Q: The target is a tRNA-intron lyase from Ancylostomatidae, possibly a single domain of it: MPCTRDHRARNIVFHDLWRKGYYLTSGEQYGCAYLVYEGIPGEVHAKYLLDFVMDDEEASMINIISLVRVATQVKKELLLAVVASDSSHPHYISFNRFRPYSKEYE

The starting antibody Fv is: VH: QVQLVQSGAEVKKPGASVKLSCKASGFNILFSTLSWVRQAPGQGLEWMGEIISILGKLNYAQKFQGRVTITADTSTSTAYMELSSLRSEDTAVYYCARGLPAVDLDSPDHIGAYFLSWGQGTLVTVSS VL: DIQMTQSPSSLSASVGDKVTITCHASQGISNRLAWYQQKPGKAPKPLIYAADTLQSGVPSRFSGGGSGADYTLTISSLQPEDFATYYCQQYRSYPLTFGQGTKVEIK

The predicted pose of the binder on its target:
Amino acid sequence: MPCTRDHRARNIVFHDLWRKGYYLTSGEQYGCAYLVYEGIPGEVHAKYLLDFVMDDEEASMINIISLVRVATQVKKELLLAVVASDSSHPHYISFNRFRPYSKEYE
Amino acid sequence: QVQLVQSGAEVKKPGASVKLSCKASGFNILFSTLSWVRQAPGQGLEWMGEIISILGKLNYAQKFQGRVTITADTSTSTAYMELSSLRSEDTAVYYCARGLPAVDLDSPDHIGAYFLSWGQGTLVTVSS
Amino acid sequence: DIQMTQSPSSLSASVGDKVTITCHASQGISNRLAWYQQKPGKAPKPLIYAADTLQSGVPSRFSGGGSGADYTLTISSLQPEDFATYYCQQYRSYPLTFGQGTKVEIK
């Protein structure tokens, strides 16, 4: 079932980042799953916008590009967590190639 | 069920080229790293290169730079590897292998992959 | 390039034995290490990633350890199906490199 698979992926990603010492809050207002912090929310700014996909999911590059643009606008990096159906280890793809309104985007 | 099915065995003369295919099912290759790894008879494993489709990124081992071309067609879920200017020492079993990029979050540059799934292998024999 | 050196190159063991294979990297690889099992005529099968994490479906008699540049694969009680060649692979930096292999044979 789609909800069960999303729940599994979400739990795997949450647990992995929690174990690594990150703090997570809802990313709903940015259209992503989580905001990721290197310290206590409210004491530091979030470093990443995070969303996730299952590796067998049919996904559009348009959606991913839209999230990259949102992350650029708020001066954060986008992480895409990929969860394989045959692994409990999430893999992260960083879209840190963006430049926040630098000479390349003018 | 994840599967990688490779094209059949090839016999080539020195100087020729070979193009191998690897059909993926059970996953979306857009989110994968697809690598080619070869094994000469009685020898170990040798990584040749990879394609990371979502990033449009290619990485080749220096040894094969200029002779190897790796491509992927996400619409047909098929990866390809072409090796040119074949020599007898290119006689080997060629595997395609599925991985996911392993990224260090403290340094989010892409780091290579380990392999969750392997194709059955394709024997390429180069003889005069 | 990071060179991977396995030790021993081969070993003979009996069913029930504890087997340890070592893998030395020419520089630290930050636990970016995988282990594979390969039987003759077959593709490699993944066993371990991240130095110590078992792949799904791998028997618990397999374990991985180590850190920095030195890693181990241990089979706690060797079974008949474990006679194979074992490879380590680093994925810390390009090019991705494998150890030369360790052949485990029945005594």

How does it sit?

A: The structures and outcomes here are all predictions, and real binding may differ. H: and L: mark the antibody's heavy and light chains, unprefixed residues are the target's, and numbering runs sequentially along each chain.

The heavy chain makes most of the contact. CDR-H1 lies against Asp55 and nearby hydrophobic residues, CDR-H2 covers Ile93 and Phe95, and CDR-H3 reaches along the strand holding His91 and Tyr92 toward Tyr22. L:Tyr49 rests on His89.

Q: H:Arg98 in CDR-H3 forms salt bridges with Asp55 and Asp86. What does H:Arg98→Leu do?

A: Computed binding drops sharply, and the mutant has no reliable pose. Leucine probably leaves both carboxylates without a positive partner.

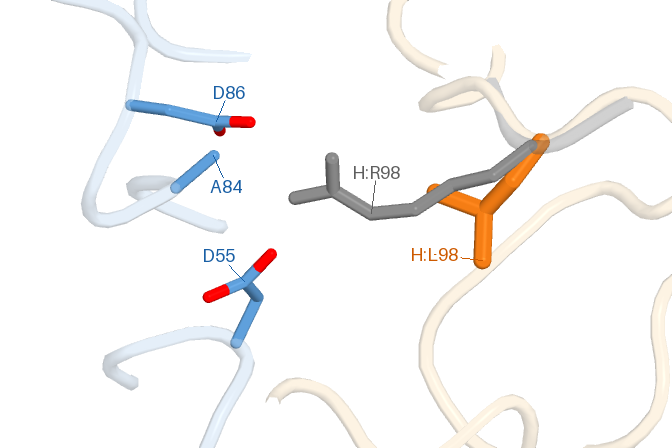
H:Arg98→Leu overlaid on the earlier pose near Asp55 and Asp86, with the old side chain gray, the new one orange and target residues blue. Only one of the repeated predictions is pictured each time, with dashes for its possible hydrogen bonds; some don't hold up in repeat predictions, and the text doesn't count them.

Q: Also in CDR-H3, H:Ala102 grazes His91 and H:Asp109 has no lasting contact. What about H:Ala102→Gln with H:Asp109→Ser?

A: The modelled interaction gets stronger, making this the current lead. The glutamine packs on His91, while the serine stays free. H:Pro108 now meets Tyr48, and H:His110 lies against Ser94 and hydrogen-bonds to its backbone. The loop may be better seated, but neither mutation can be credited alone.

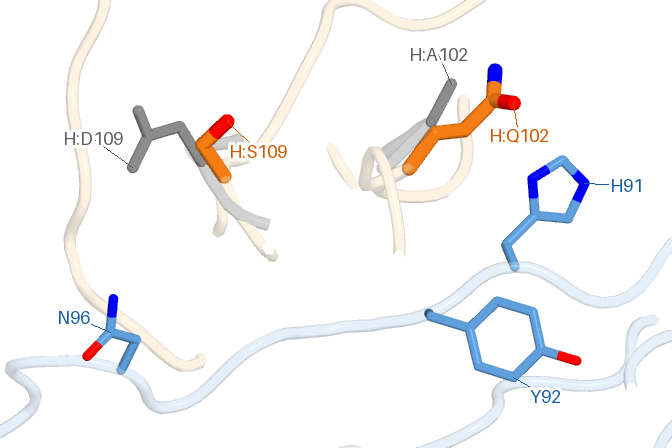
H:Ala102→Gln and H:Asp109→Ser, shown with His91, Tyr92 and Asn96.

Q: In the current lead, H:Leu100 of CDR-H3 packs on His91. And H:Leu100→Phe?

A: Computed binding goes up, and the mutation is carried forward. The ring keeps His91 and also reaches Asp55, Val82 and Ala84, so it likely fills space that leucine leaves open.

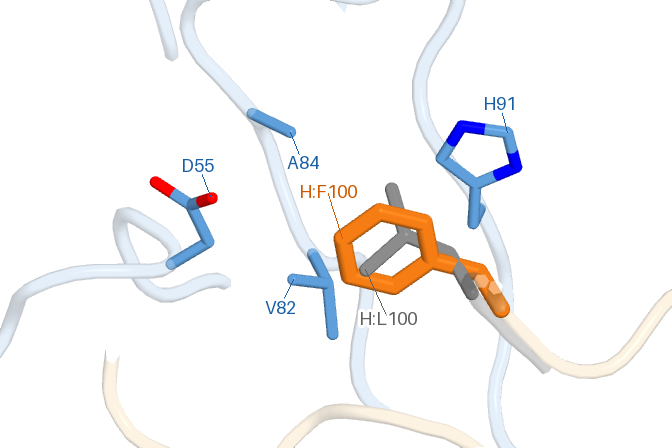
H:Leu100→Phe among Asp55, Val82, Ala84 and His91.

Q: H:Phe31 in CDR-H1 touches Val53, Asp55, Glu57, Ala59, Leu80 and Val82. How does H:Phe31→Met fare?

A: The modelled interaction gets much weaker, so the current lead stands. Methionine holds only Val53, Ala59 and Val82. Farther off, H:Leu105 loses its backbone hydrogen bond to Tyr48, and H:His110 lets go of Ser94. A slim, flexible side chain apparently cannot cover this patch as a flat ring does.

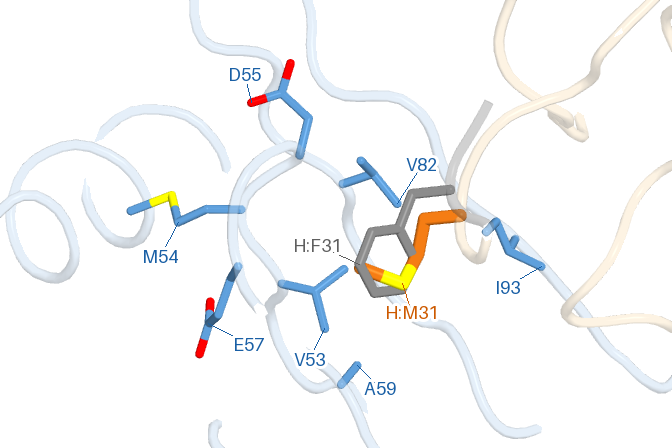
H:Phe31→Met with Val53, Asp55, Glu57, Ala59 and Val82.

Q: What does H:Arg98→Phe do at the position that pairs with Asp55 and Asp86?

A: Computed binding goes far down, with no dependable pose, and phenylalanine is not kept. Bulk seems to be no substitute for charge beside these aspartates.

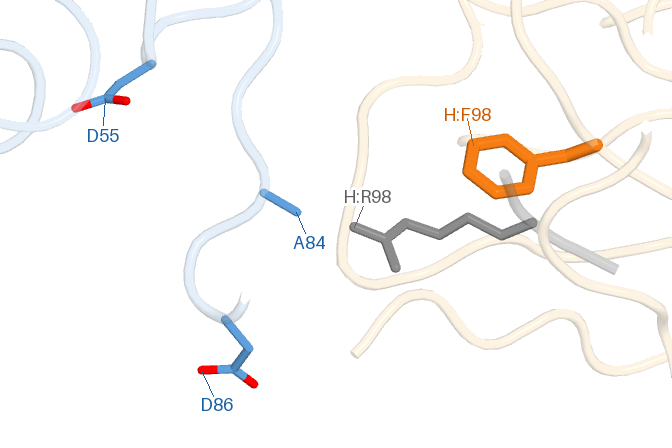
H:Arg98→Phe with Asp55, Ala84 and Asp86.

Q: In CDR-H3, H:Leu105 packs on Tyr22, Leu79 and Tyr92 and makes a backbone hydrogen bond to Tyr48, while H:Tyr114 only brushes Ser87 and His91. What follows from H:Leu105→Tyr plus H:Tyr114→Arg?

A: The modelled interaction gets weaker, and both are set aside. The new tyrosine finds no stable contact, the arginine just skims Ser87, His89 and His91, and H:Leu55 comes off Phe98. Losing the leucine's hydrophobic packing is a plausible cause, though the arginine may contribute.

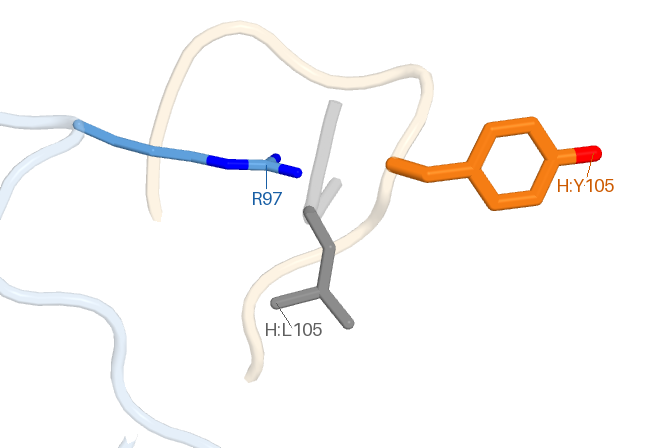
H:Leu105→Tyr near Arg97, with the earlier binder overlaid on the new pose.

Q: H:Phe100 sits against Asp55, Val82, Ala84 and His91. What happens with H:Phe100→Pro?

A: There is a large fall in computed binding, so phenylalanine stays. Proline touches only His91. H:Phe31 also loses Glu57, and L:Tyr49 loses a hydrogen bond to Ser88. Leucine had that same lone contact, so proline's backbone constraint may add to the cost of the emptied space.

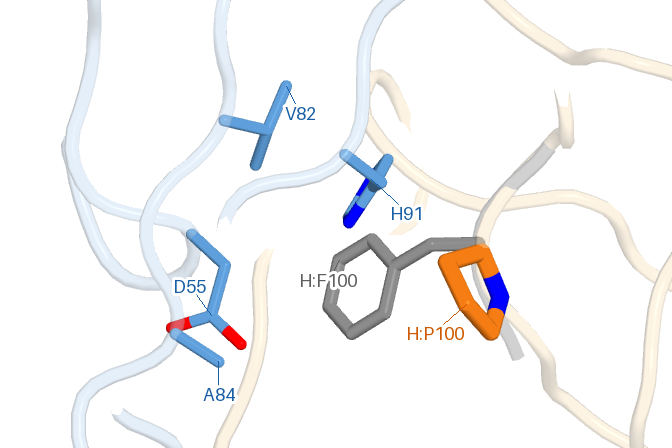
H:Phe100→Pro with Asp55, Val82, Ala84 and His91.

Q: H:Phe31 spans the patch from Val53 to Val82. What about H:Phe31→Tyr?

A: Computed binding is essentially level, and the current lead keeps phenylalanine. Tyrosine touches the same residues, and H:Tyr114 gains a hydrogen bond to His89. Taken with the methionine mutant, this suggests that the ring matters and a hydroxyl is tolerated.

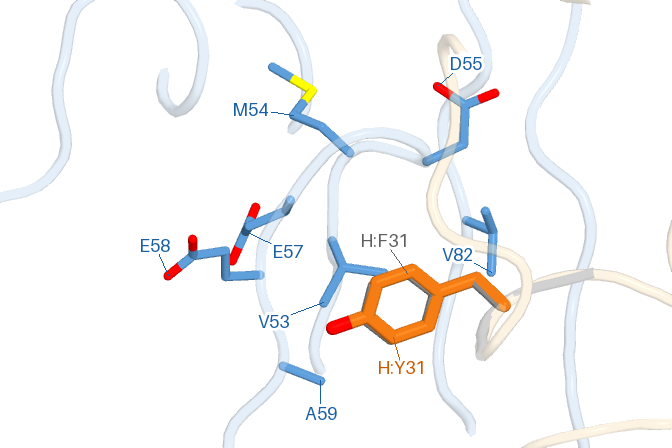
H:Phe31→Tyr beside Val53, Asp55, Glu57, Ala59 and Val82.

Q: And H:Arg98→Ser, placing a small polar residue where arginine bridges Asp55 and Asp86?

A: The modelled interaction becomes far weaker, again without a trustworthy pose, and arginine remains. Aliphatic, aromatic and polar replacements all fare alike, which points to a need for a long, positively charged side chain.

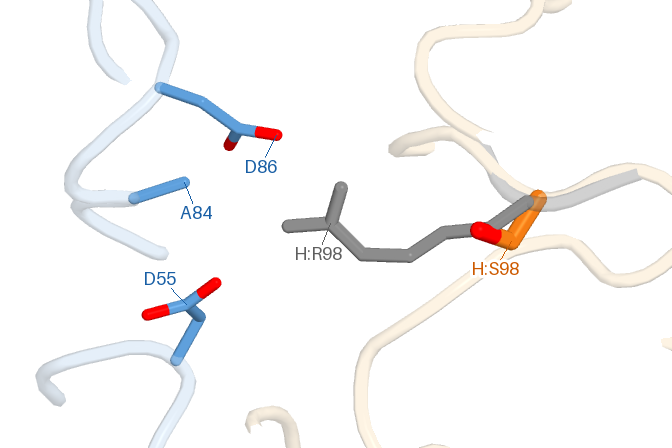
H:Arg98→Ser overlaid on the earlier pose, with Asp55, Ala84 and Asp86.

Q: H:Asp106 in CDR-H3 currently makes a backbone hydrogen bond to Lys47. What does H:Asp106→Pro do?

A: Computed binding goes up, and this mutant becomes the current lead. The backbone bond now goes to Tyr48, while H:Leu105 gives up its own bond to Tyr48 and its packing on Tyr22. These contacts do not explain the gain. Proline may steady the loop, or removing a negative charge near Glu38 may help.

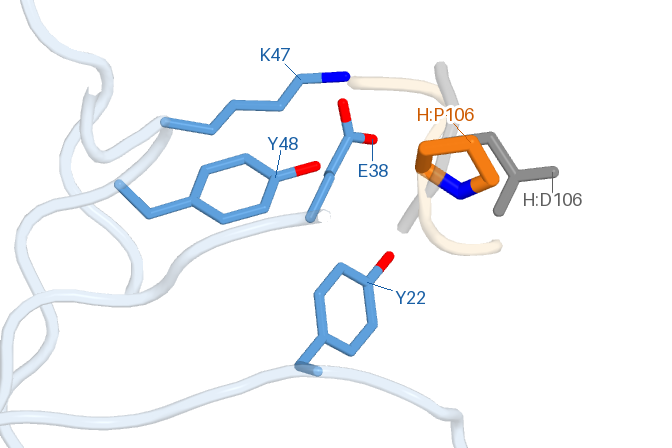
H:Asp106→Pro with Tyr22, Glu38, Lys47 and Tyr48.

Q: With H:Pro106 bonded through the backbone to Tyr48, how does H:Pro106→Trp compare?

A: The modelled interaction gets weaker, so proline is retained. Tryptophan packs on Gly21, Tyr22 and Glu38, hydrogen-bonds to the Lys20 backbone and makes a backbone bond to Tyr22. H:Leu105 recovers Tyr22 and Tyr48, but H:His110 loses its bond to Ser94. The added contacts may come at the expense of the loop's shape.

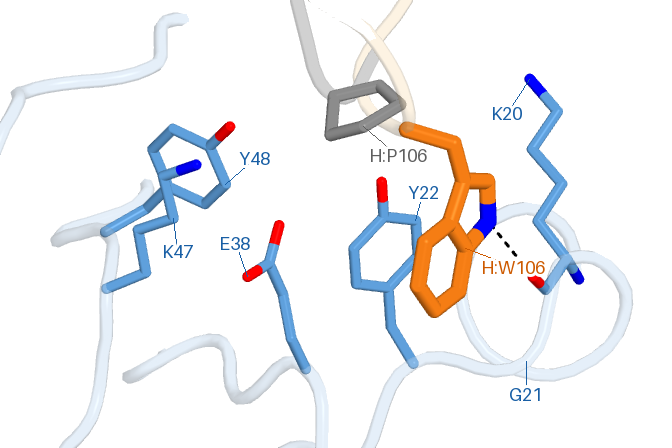
H:Pro106→Trp with Lys20, Gly21, Tyr22, Glu38 and Tyr48.

Q: H:Pro101 in CDR-H3 packs on Ile93, and H:Pro106 bonds to Tyr48. What about H:Pro101→Asp together with H:Pro106→Tyr?

A: Computed binding goes down steeply, and neither is adopted. The pose shifts: the aspartate makes backbone hydrogen bonds with His91 and Tyr92, and the tyrosine bonds to the Glu38 backbone. Other contacts appear too, but H:Phe31 loses Asp55, and H:Phe100 loses Asp55 and Val82. That lost aromatic packing probably outweighs the gains, though the two mutations cannot be separated.

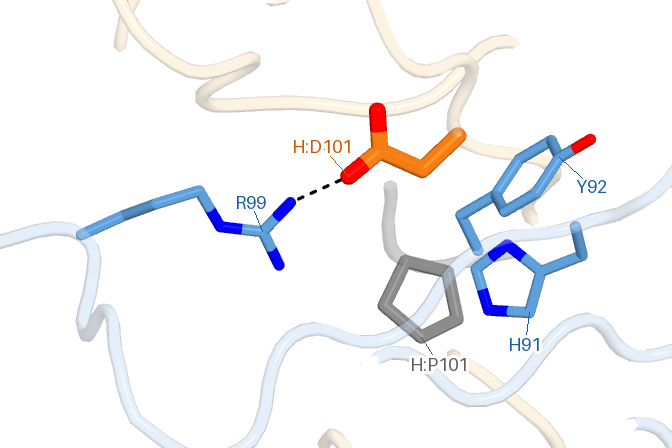
H:Pro101→Asp near His91, Tyr92 and Arg99, with the earlier binder overlaid on the new pose.

Q: H:Val103 in CDR-H3 packs on Tyr92 and Ser94 and pairs backbone to backbone with Tyr92. And H:Val103→Ala?

A: The modelled interaction is about unchanged, and valine stays. Alanine loses the packing but keeps the hydrogen bond, so this position seems to work mainly through its backbone.

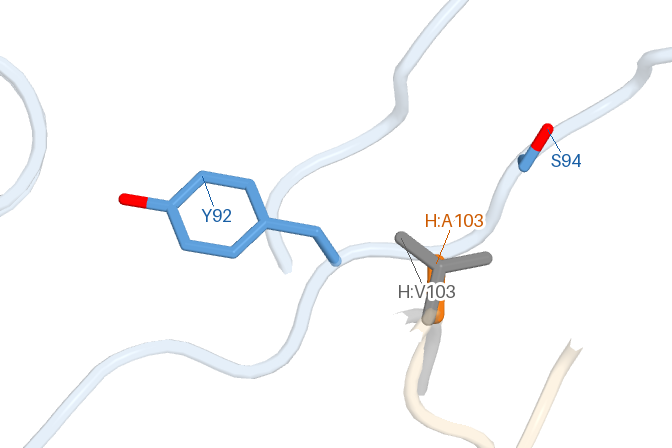
H:Val103→Ala with Tyr92 and Ser94.

Q: H:Pro101 rests on Ile93, and H:Leu105 on Leu79 and Tyr92. What comes of H:Pro101→Ala with H:Leu105→Pro?

A: Computed binding goes down, leaving the current lead in place. Alanine only grazes Tyr92 and Ile93, and the new proline packs on Tyr22 and Tyr92 but misses Leu79. H:Phe100 also loses Asp55, and H:Tyr114 its hydrogen bond to His91. Thinner packing or an altered loop shape could be responsible, from either mutation.

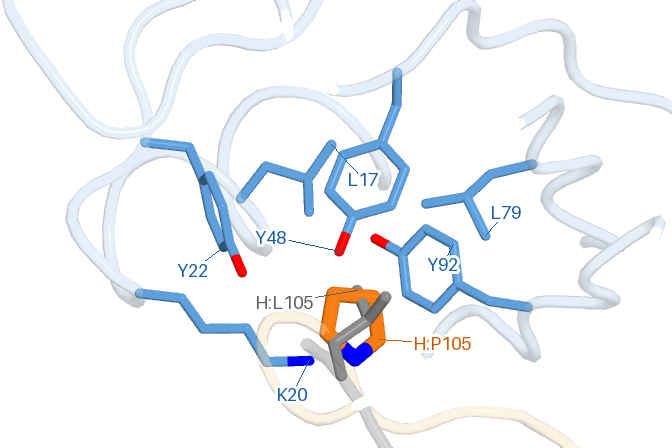
H:Leu105→Pro with Tyr22, Tyr48, Leu79 and Tyr92.

Q: Which design comes out best overall?

A: The one carrying H:Leu100→Phe, H:Ala102→Gln, H:Asp106→Pro and H:Asp109→Ser. Its modelled interaction is much stronger than the starting design's, and its interface is predicted with confidence.

Its sequence is: VH: QVQLVQSGAEVKKPGASVKLSCKASGFNILFSTLSWVRQAPGQGLEWMGEIISILGKLNYAQKFQGRVTITADTSTSTAYMELSSLRSEDTAVYYCARGFPQVDLPSPSHIGAYFLSWGQGTLVTVSS VL: DIQMTQSPSSLSASVGDKVTITCHASQGISNRLAWYQQKPGKAPKPLIYAADTLQSGVPSRFSGGGSGADYTLTISSLQPEDFATYYCQQYRSYPLTFGQGTKVEIK

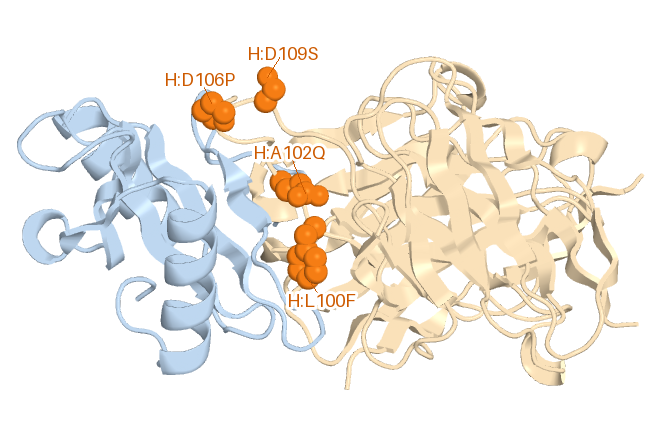
The whole final complex, with the target pale blue, the binder pale orange and side chains that differ from the start as orange spheres.

Q: What does this target want from a binder?

A: The predictions favor arginine at H:98 to pair with Asp55 and Asp86, supported by aromatic rings: phenylalanine or tyrosine at H:31 over Val53, Leu80 and Val82, and phenylalanine at H:100 between Val82, Ala84 and His91. H:Ile54 and H:Leu55 provide hydrophobic cover for Ile93 and Phe95, though neither is varied here.

Along CDR-H3, they favor proline at H:106 and a backbone bond from H:103 to Tyr92, where valine or alanine serves. Glutamine at H:102 with serine at H:109 is favored as a pair, and the case for keeping H:Pro101 and H:Leu105 rests only on double mutants.

They argue against neutralizing H:98, removing either aromatic ring, or putting a bulky residue at H:106 for its extra contacts.